Substitutions in a nanobody against an ACT domain-containing protein

The nanobody covered a mixed surface on an ACT domain-containing protein from an Acidobacteriota bacterium. Strands presenting histidine, glutamate, lysine and threonine lay beside a helix end and a short loop containing glycine and proline. None of these binders was made or assayed, so all structures and outcomes were computed, not measured.

Target sequence: MARVVLPKLAALCGHGVLMDVECRAKGVRSMPKVNQLTVHCENRPGALARIAEVLGHTKVNILGFLLTTSGAKGSVKLVVNNVGKAKKALDGAGLPYTEEVVLHLKLANTPGSLGRFARRLAAKDINITSGYQTIVKGSRNASIVLEVSHLNQAVRLARSTPSDRLGY

Starting nanobody sequence: QVQLQESGGGLVQPGGSLRLSCAASGSISSIKVLGWYRQAPGKQREQVATISRGGSTYYADSVKGRFTISRDNAKNTVYLQMNSLKPEDTAVYYCNAYLNYNSPDWDMSWGQGTQVTVSS

Computed backbone of the complex, before any changes:
Amino acid sequence: MARVVLPKLAALCGHGVLMDVECRAKGVRSMPKVNQLTVHCENRPGALARIAEVLGHTKVNILGFLLTTSGAKGSVKLVVNNVGKAKKALDGAGLPYTEEVVLHLKLANTPGSLGRFARRLAAKDINITSGYQTIVKGSRNASIVLEVSHLNQAVRLARSTPSDRLGY
Amino acid sequence: QVQLQESGGGLVQPGGSLRLSCAASGSISSIKVLGWYRQAPGKQREQVATISRGGSTYYADSVKGRFTISRDNAKNTVYLQMNSLKPEDTAVYYCNAYLNYNSPDWDMSWGQGTQVTVSS
């Protein structure tokens, strides 16, 4: 009985029958996605410091990051509190970057929560290529970012995840 | 890949000018950003100026108003016009290219460098 009501509402939002404002007000379009910025850099002392200082001078907070290196090359993946400001700051500093949409999860901060969700992704043949934690102010949930092979499917899986997630 | 060849360095008195050139060859369609970096003795290499394929430029604060980066797409060459040179500009200047940076196979290519010396 609840399934008939839920698919009906989701279909209306998915086909544009309801306005985006109405769908957001009803909570149908959950946002388990976030924009990630990737800055390519040399693998040398001061690379992360420069990126963080450029963002900090414009009062952009880094909510989470992942630094990876390979030989002389490095990459810093970032989730920030203001993507538009961050992009302007990086442009102004001559720091090349890319922008990606990635999975953003709020999972119960209990043993097994990540493992259960990651198993559900694996059951759908969705690969995880990177992951890191982010800060979420005032939340008792664990907040993480995952890069995945099939984002839209992973988003649907995240939205259908039941009471294991503590609320905002 | 991409090969970068710098030229135009030399000795110049304070207040003088030099124009550096960097010719790119090879897989030049992969180049997204071209730039100039410099390294003084005992210091880390620092970014001086960059120019994107679309013409957007960046300058370090220490060179703004004195240096101009430009690009000749027909010759696949980037230039650094350096005016009002100071002893502090003394360094080896390197040409740099960022390749395929929207892709997992992104890379950087460097020239061998050209010496610029500013002294009386």

Residues were numbered sequentially along each chain, without an antibody numbering scheme. All substitutions were in the binder, and each design was compared with the best one so far, called the reference. In the starting model, the binder's CDR3 lay over target H40, E42 and K73, and its CDR2 met the helix end. From the binder's framework, R45 formed a salt bridge with target E42, and Q47 hydrogen-bonded to target R50 and the backbone of target G94.

S56N replaced a CDR2 serine that had no lasting contact with the target. The variant showed a predicted loss in affinity. It could not be placed reliably on the target, and the contacts offered no explanation.

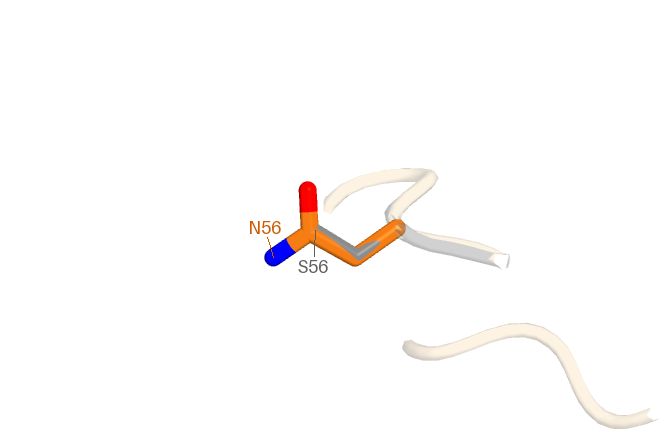
S56N is shown with the old side chain gray and the new one orange; target residues, blue in other close-ups, were too distant to draw. The close-ups each come from a single predicted structure, whose polar contacts are dashed; the text follows the consensus of the predictions, so the two can differ.

Y101I, N102E and W106H altered CDR3. Y101 had rested against target H40, P96 and T98, with a backbone hydrogen bond to H40, and N102 had grazed T98. W106 had covered target H40, K73 and G74, hydrogen-bonding to the first two. In the prediction, the set seemed to hurt binding. No dependable pose emerged. Shrinking two large aromatic residues may have cost packing, although their effects were not separated.

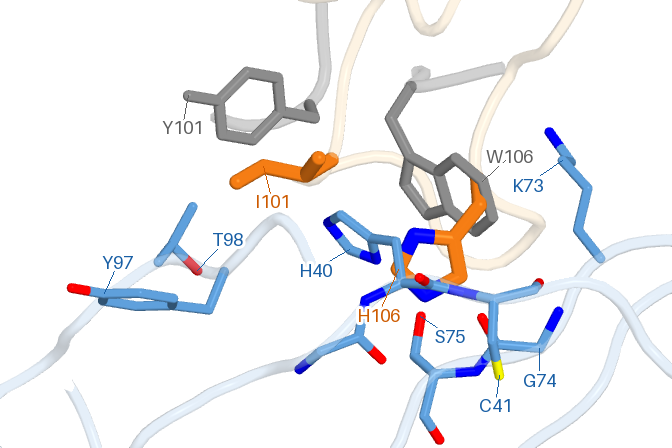
W106H and Y101I are shown with target residues including H40, K73, G74 and T98.

S30G and V33L in CDR1 were combined with M108F in CDR3. S30 had made no steady contact, V33 had brushed target P96, and M108 had lain against target E42 and K73. The changes seemed to hurt modelled binding. The binder's position became uncertain, and no single substitution could be blamed.

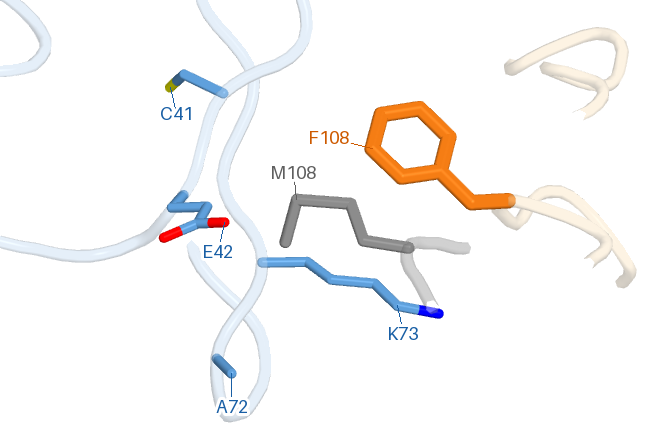
M108F is shown with target C41, E42, A72 and K73.

N102S, W106N and M108V shortened the CDR3 side chains that had met, respectively, target T98 (lightly), the H40, K73 and G74 patch, and E42 and K73. A loss in affinity was predicted. The model gave no trustworthy new contacts, but the smaller residues plausibly covered too little of the strands.

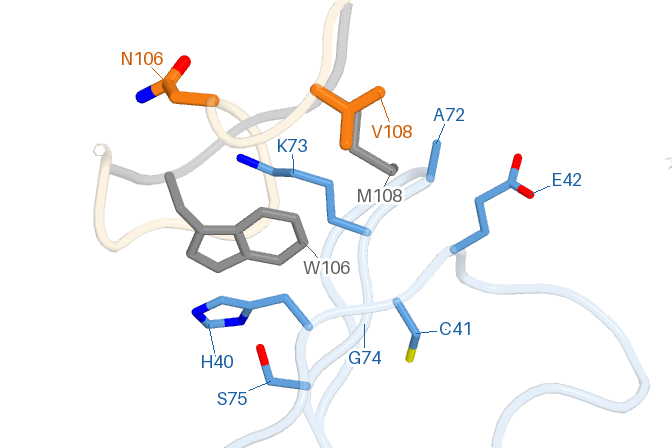
W106N and M108V are shown with target residues including H40, E42, K73 and G74.

W106D alone replaced the tryptophan lying on target H40, K73 and G74. This seemed to weaken predicted binding, so the starting design remained the reference. No clear pose was found. Like histidine and asparagine before it, aspartate is polar and much smaller than tryptophan, which suggested that this patch favored the broad indole surface.

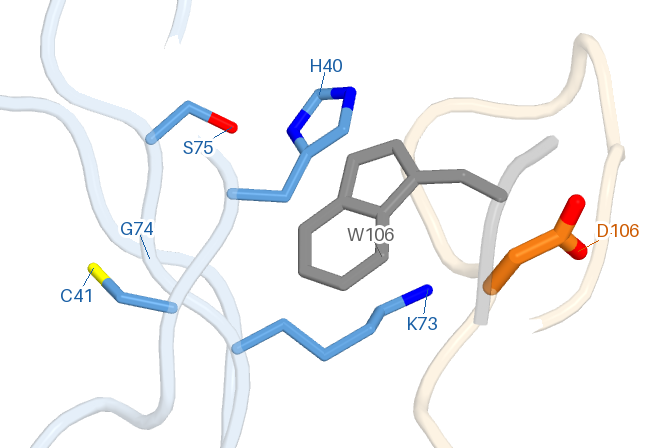
W106D is shown with target H40, C41, K73, G74 and S75.

S56N, P104D and M108F were applied together. Neither S56 in CDR2 nor P104 in CDR3 had held a target contact, while M108 had touched target E42 and K73. The combination seemed to help predicted binding greatly and became the reference.

The binder shifted, with F108 settling against target C41, E42 and P96, D104 just reaching target K77, and N56 remaining free. Binder Y98 and the backbone of binder S103 gained hydrogen bonds to target H40, and S103 also met target E100. Binder D107 lost its salt bridge to target K73. The rigid phenyl ring may have helped seat CDR3 around the histidine. However, S56N and M108F had each appeared in a poorer design and P104D was never tried alone, so the gain could be assigned only to the set.

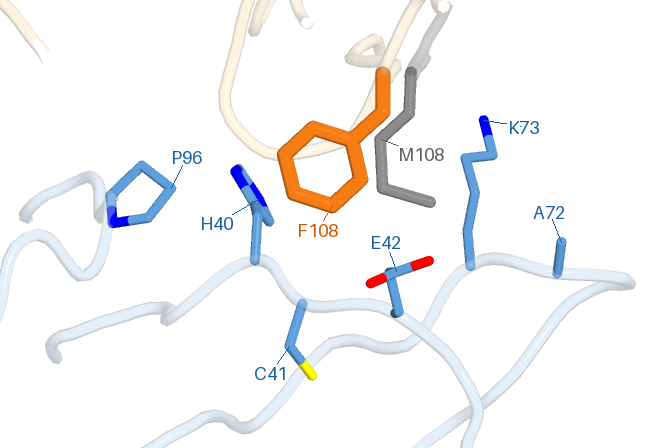
M108F is shown with target H40, C41, E42, A72, K73 and P96.

Y58F in CDR2 accompanied N100R and F108V in CDR3. Y58 had covered target G92, A93 and G94, N100 had skimmed target H40 and T98, and F108 had pressed against target C41, E42 and P96. The variant showed a large computed loss in affinity. It had no reliable pose. Possible causes included the missing hydroxyl, the bulky, charged arginine and the loss of the ring at position 108.

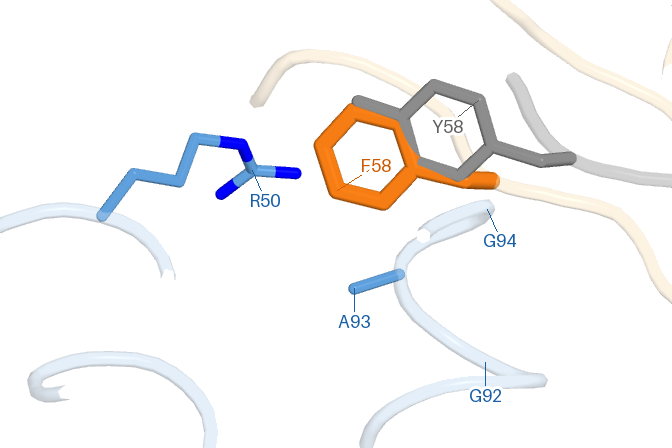
Y58F is shown with target R50, G92, A93 and G94.

Y98F removed only the hydroxyl from a CDR3 tyrosine that had hydrogen-bonded to target H40 and lain against H40 and P96. It seemed to hurt modelled binding severely. The complex could not be modelled with confidence. Because the ring was preserved, the result pointed to the hydroxyl, probably through its bond to the histidine.

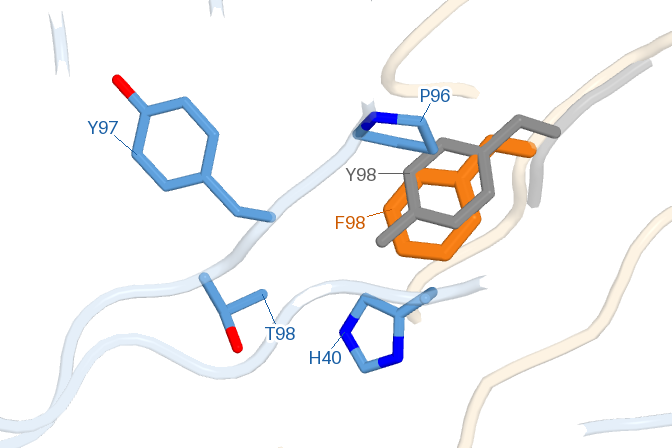
Y98F is shown with target H40, P96, Y97 and T98.

Y58V replaced the CDR2 tyrosine over target G92, A93 and G94. The change was predicted to hurt greatly, and the binder found no well-defined position. Glycine and alanine leave backbone exposed for a flat ring to lie on, and a short, branched valine probably could not span that surface.

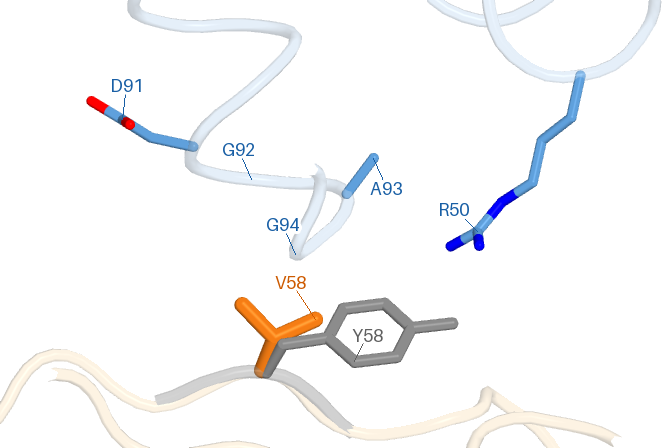
Y58V is shown with target R50, D91, G92, A93 and G94.

I28T in CDR1 was joined by Y98F and S103P in CDR3. I28 had lacked a stable contact, Y98 had engaged target H40 and P96, and S103 had touched target E100 while its backbone bonded to H40. Predicted affinity fell steeply, and no pose was convincing. Y98F could have sufficed to explain this, though proline also restricts the backbone and removes its amide hydrogen.

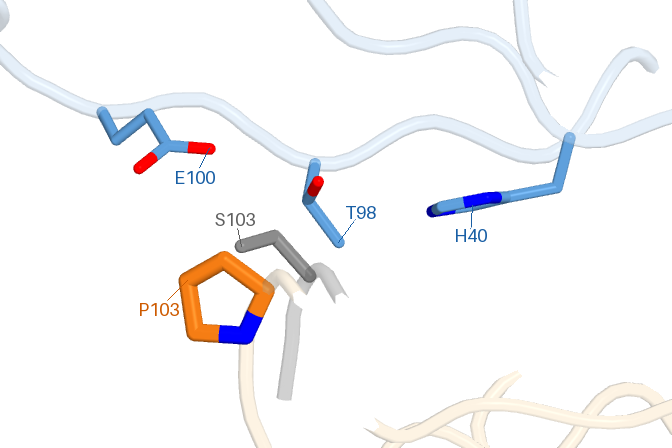
S103P is shown with target H40, T98 and E100.

Y98F, S103R and D107E changed two CDR3 hydrogen-bond partners of target H40 and an aspartate that had grazed target K73. In the model, they seemed to hurt binding badly. F98 still lay against target H40 and P96, R103 met target E100, and E107 brushed target K73, while binder F108 gained contact with H40. Positions 98 and 103 both lost their hydrogen bonds to the histidine, suggesting that packing could not make up for them.

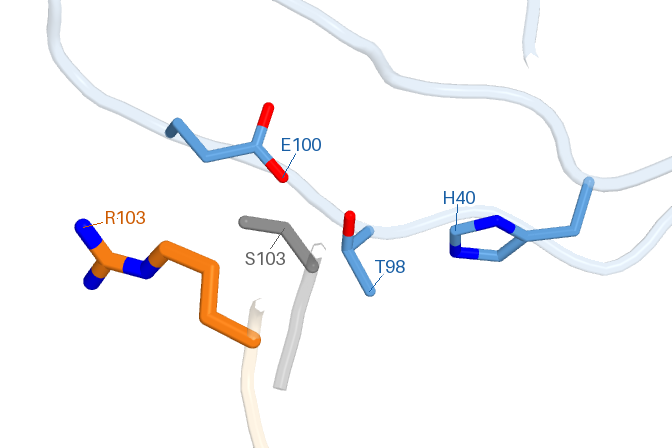
S103R is shown with target H40, T98 and E100.

N100L replaced the CDR3 asparagine that had only skimmed target H40 and T98. The change seemed to help predicted binding, and this design became the reference. L100 packed against target T98, and binder F108 added contact with target H40. Leucine is close to asparagine in size but nonpolar, so it probably suited the threonine's methyl group and cost less to remove from water.

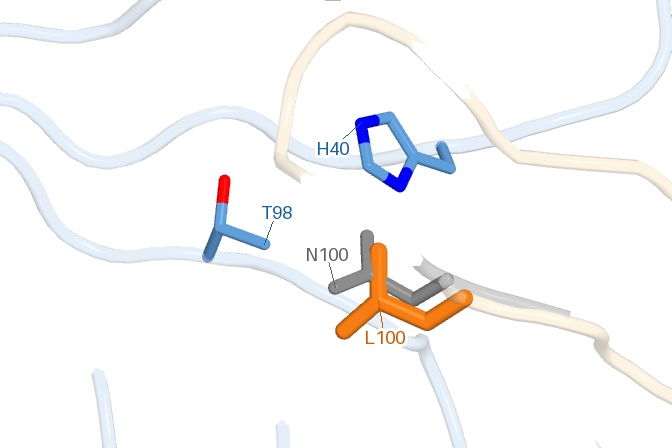
N100L is shown with target H40 and T98.

I28T, Y98F and D107E were then combined. I28 had been free of the target, Y98 had bonded to target H40 and touched P96, and D107 had just reached target K73. The variant showed a large predicted loss in affinity. F98 kept the packing without the hydrogen bond, and neither T28 nor E107 held a contact. Binder Y58 picked up target G92, while binder R45 came near the like-charged target R44. The missing hydroxyl was again the likeliest cause.

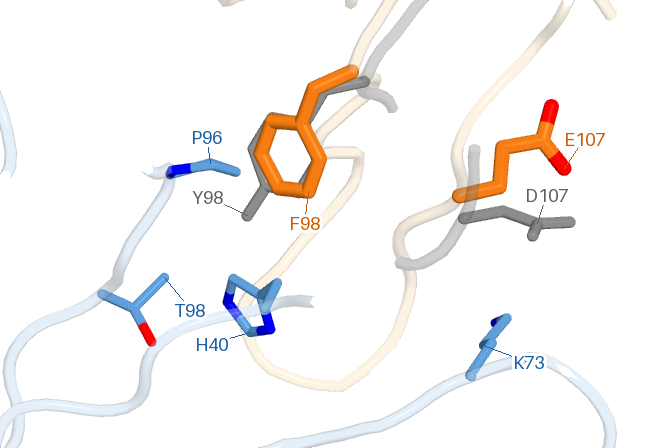
Y98F and D107E are shown with target H40, K73, P96 and T98.

Y58S, Y98W and L100F altered the residues that had contacted, respectively, target A93 and G94, target H40 and P96, and target T98. The set seemed to weaken computed binding sharply. S58 touched only target A93, W98 lay against target H40, C41 and P96 without a hydrogen bond, and F100 met H40 and P96 instead of T98. Binder Q47 lost its bonds to target R50 and G94, binder F108 moved from target H40 toward A72 and K73, and binder R45 neared target R44. Extra bulk in CDR3, together with less in CDR2, may have unseated the interface.

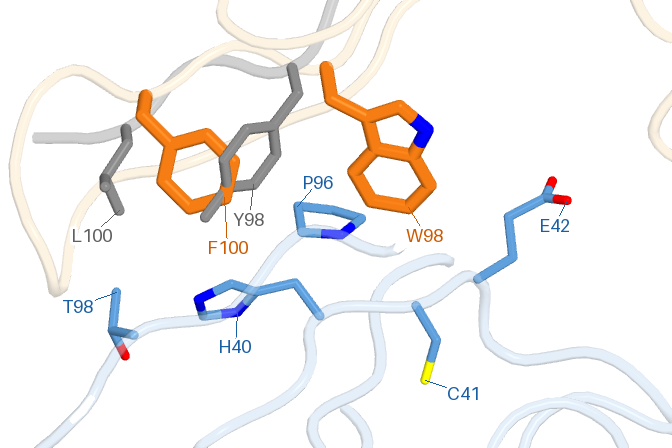
Y98W and L100F are shown with target H40, C41, E42, P96 and T98.

S30G and V33Q in CDR1 and T57I in CDR2 replaced residues with no persistent target contact in the reference. The changes seemed to help modelled binding and were carried forward. Q33 hydrogen-bonded to the backbone of target G94, I57 grazed target G92, and G30 stayed free. Binder Y58 gained contact with G92, and binder R45 approached the similarly charged target R44. Glutamine's longer, polar side chain offered a plausible reason for the gain, although no variant isolated it.

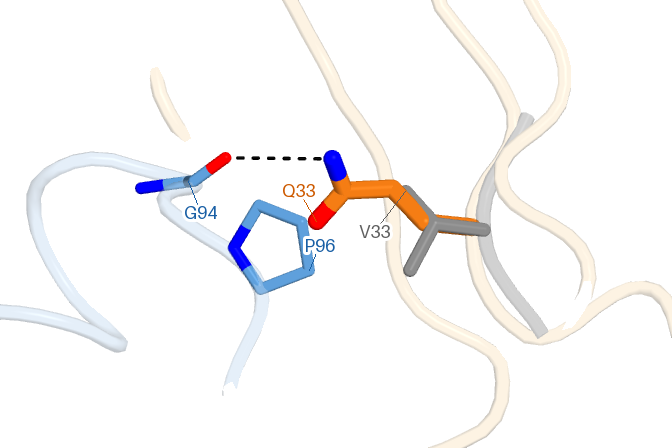
V33Q is shown with target G94 and P96.

Y58F, L100F and D107L changed the tyrosine on target G92, A93 and G94, the leucine on target T98 and the aspartate lightly touching target K73. A large loss in affinity was computed. The binder took a different pose, with F58 against target E99 and neither F100 nor L107 in steady contact. The original arrangement was apparently no longer favored, but the contacts did not reveal which substitution was responsible.

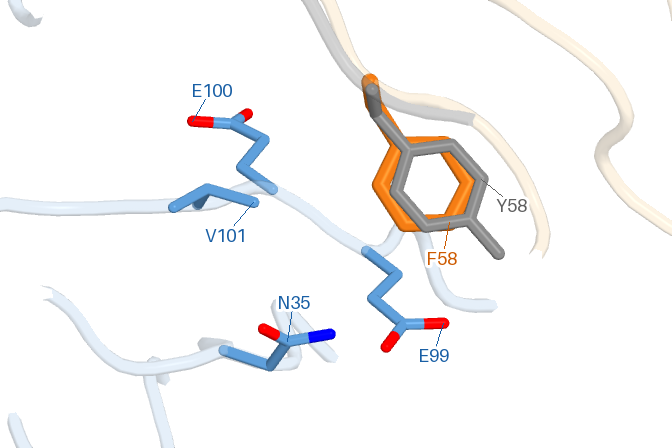
Y58F is shown, with the binders superposed, beside target N35, E99, E100 and V101.

The best design overall carried S30G, V33Q, S56N, T57I, N100L, P104D and M108F. It was predicted to bind far better than the starting nanobody, and its interface was modelled with confidence.

Final nanobody sequence: QVQLQESGGGLVQPGGSLRLSCAASGSISGIKQLGWYRQAPGKQREQVATISRGGNIYYADSVKGRFTISRDNAKNTVYLQMNSLKPEDTAVYYCNAYLLYNSDDWDFSWGQGTQVTVSS

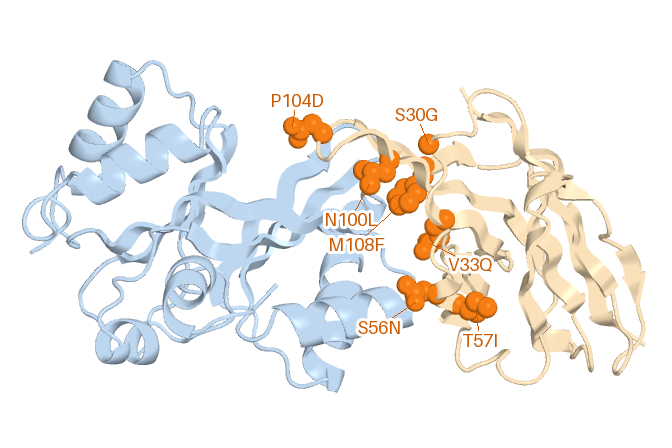
The final complex is shown with the target pale blue, the binder pale orange and the side chains that differ from the start as orange spheres.

Taken together, the predictions favored a binder that surrounded target H40 with aromatic side chains and hydrogen bonds. Single substitutions supported tyrosine at binder position 98, hydroxyl included, and tryptophan at 106, spanning target H40, K73 and G74. They also supported tyrosine at 58 over the helix end and leucine at 100 against target T98. Phenylalanine at 108, beside target C41, E42 and P96, and glutamine at 33, reaching the backbone of target G94, were favored only within combinations. The framework contributed R45 and W110 against target E42, and Q47 against target R50 and the backbone of A93 and G94, although these binder positions were never varied.

The predictions argued against removing the hydroxyl at binder position 98, placing smaller polar residues at 106, or shortening the side chain at 58. Phenylalanine or arginine at 100, valine at 108, and proline or arginine at 103 appeared only in poorer designs, though always alongside other substitutions. The salt bridge to target K73 appeared dispensable, whereas every design that gave up the tyrosine hydrogen bond to target H40 was predicted to bind far more weakly.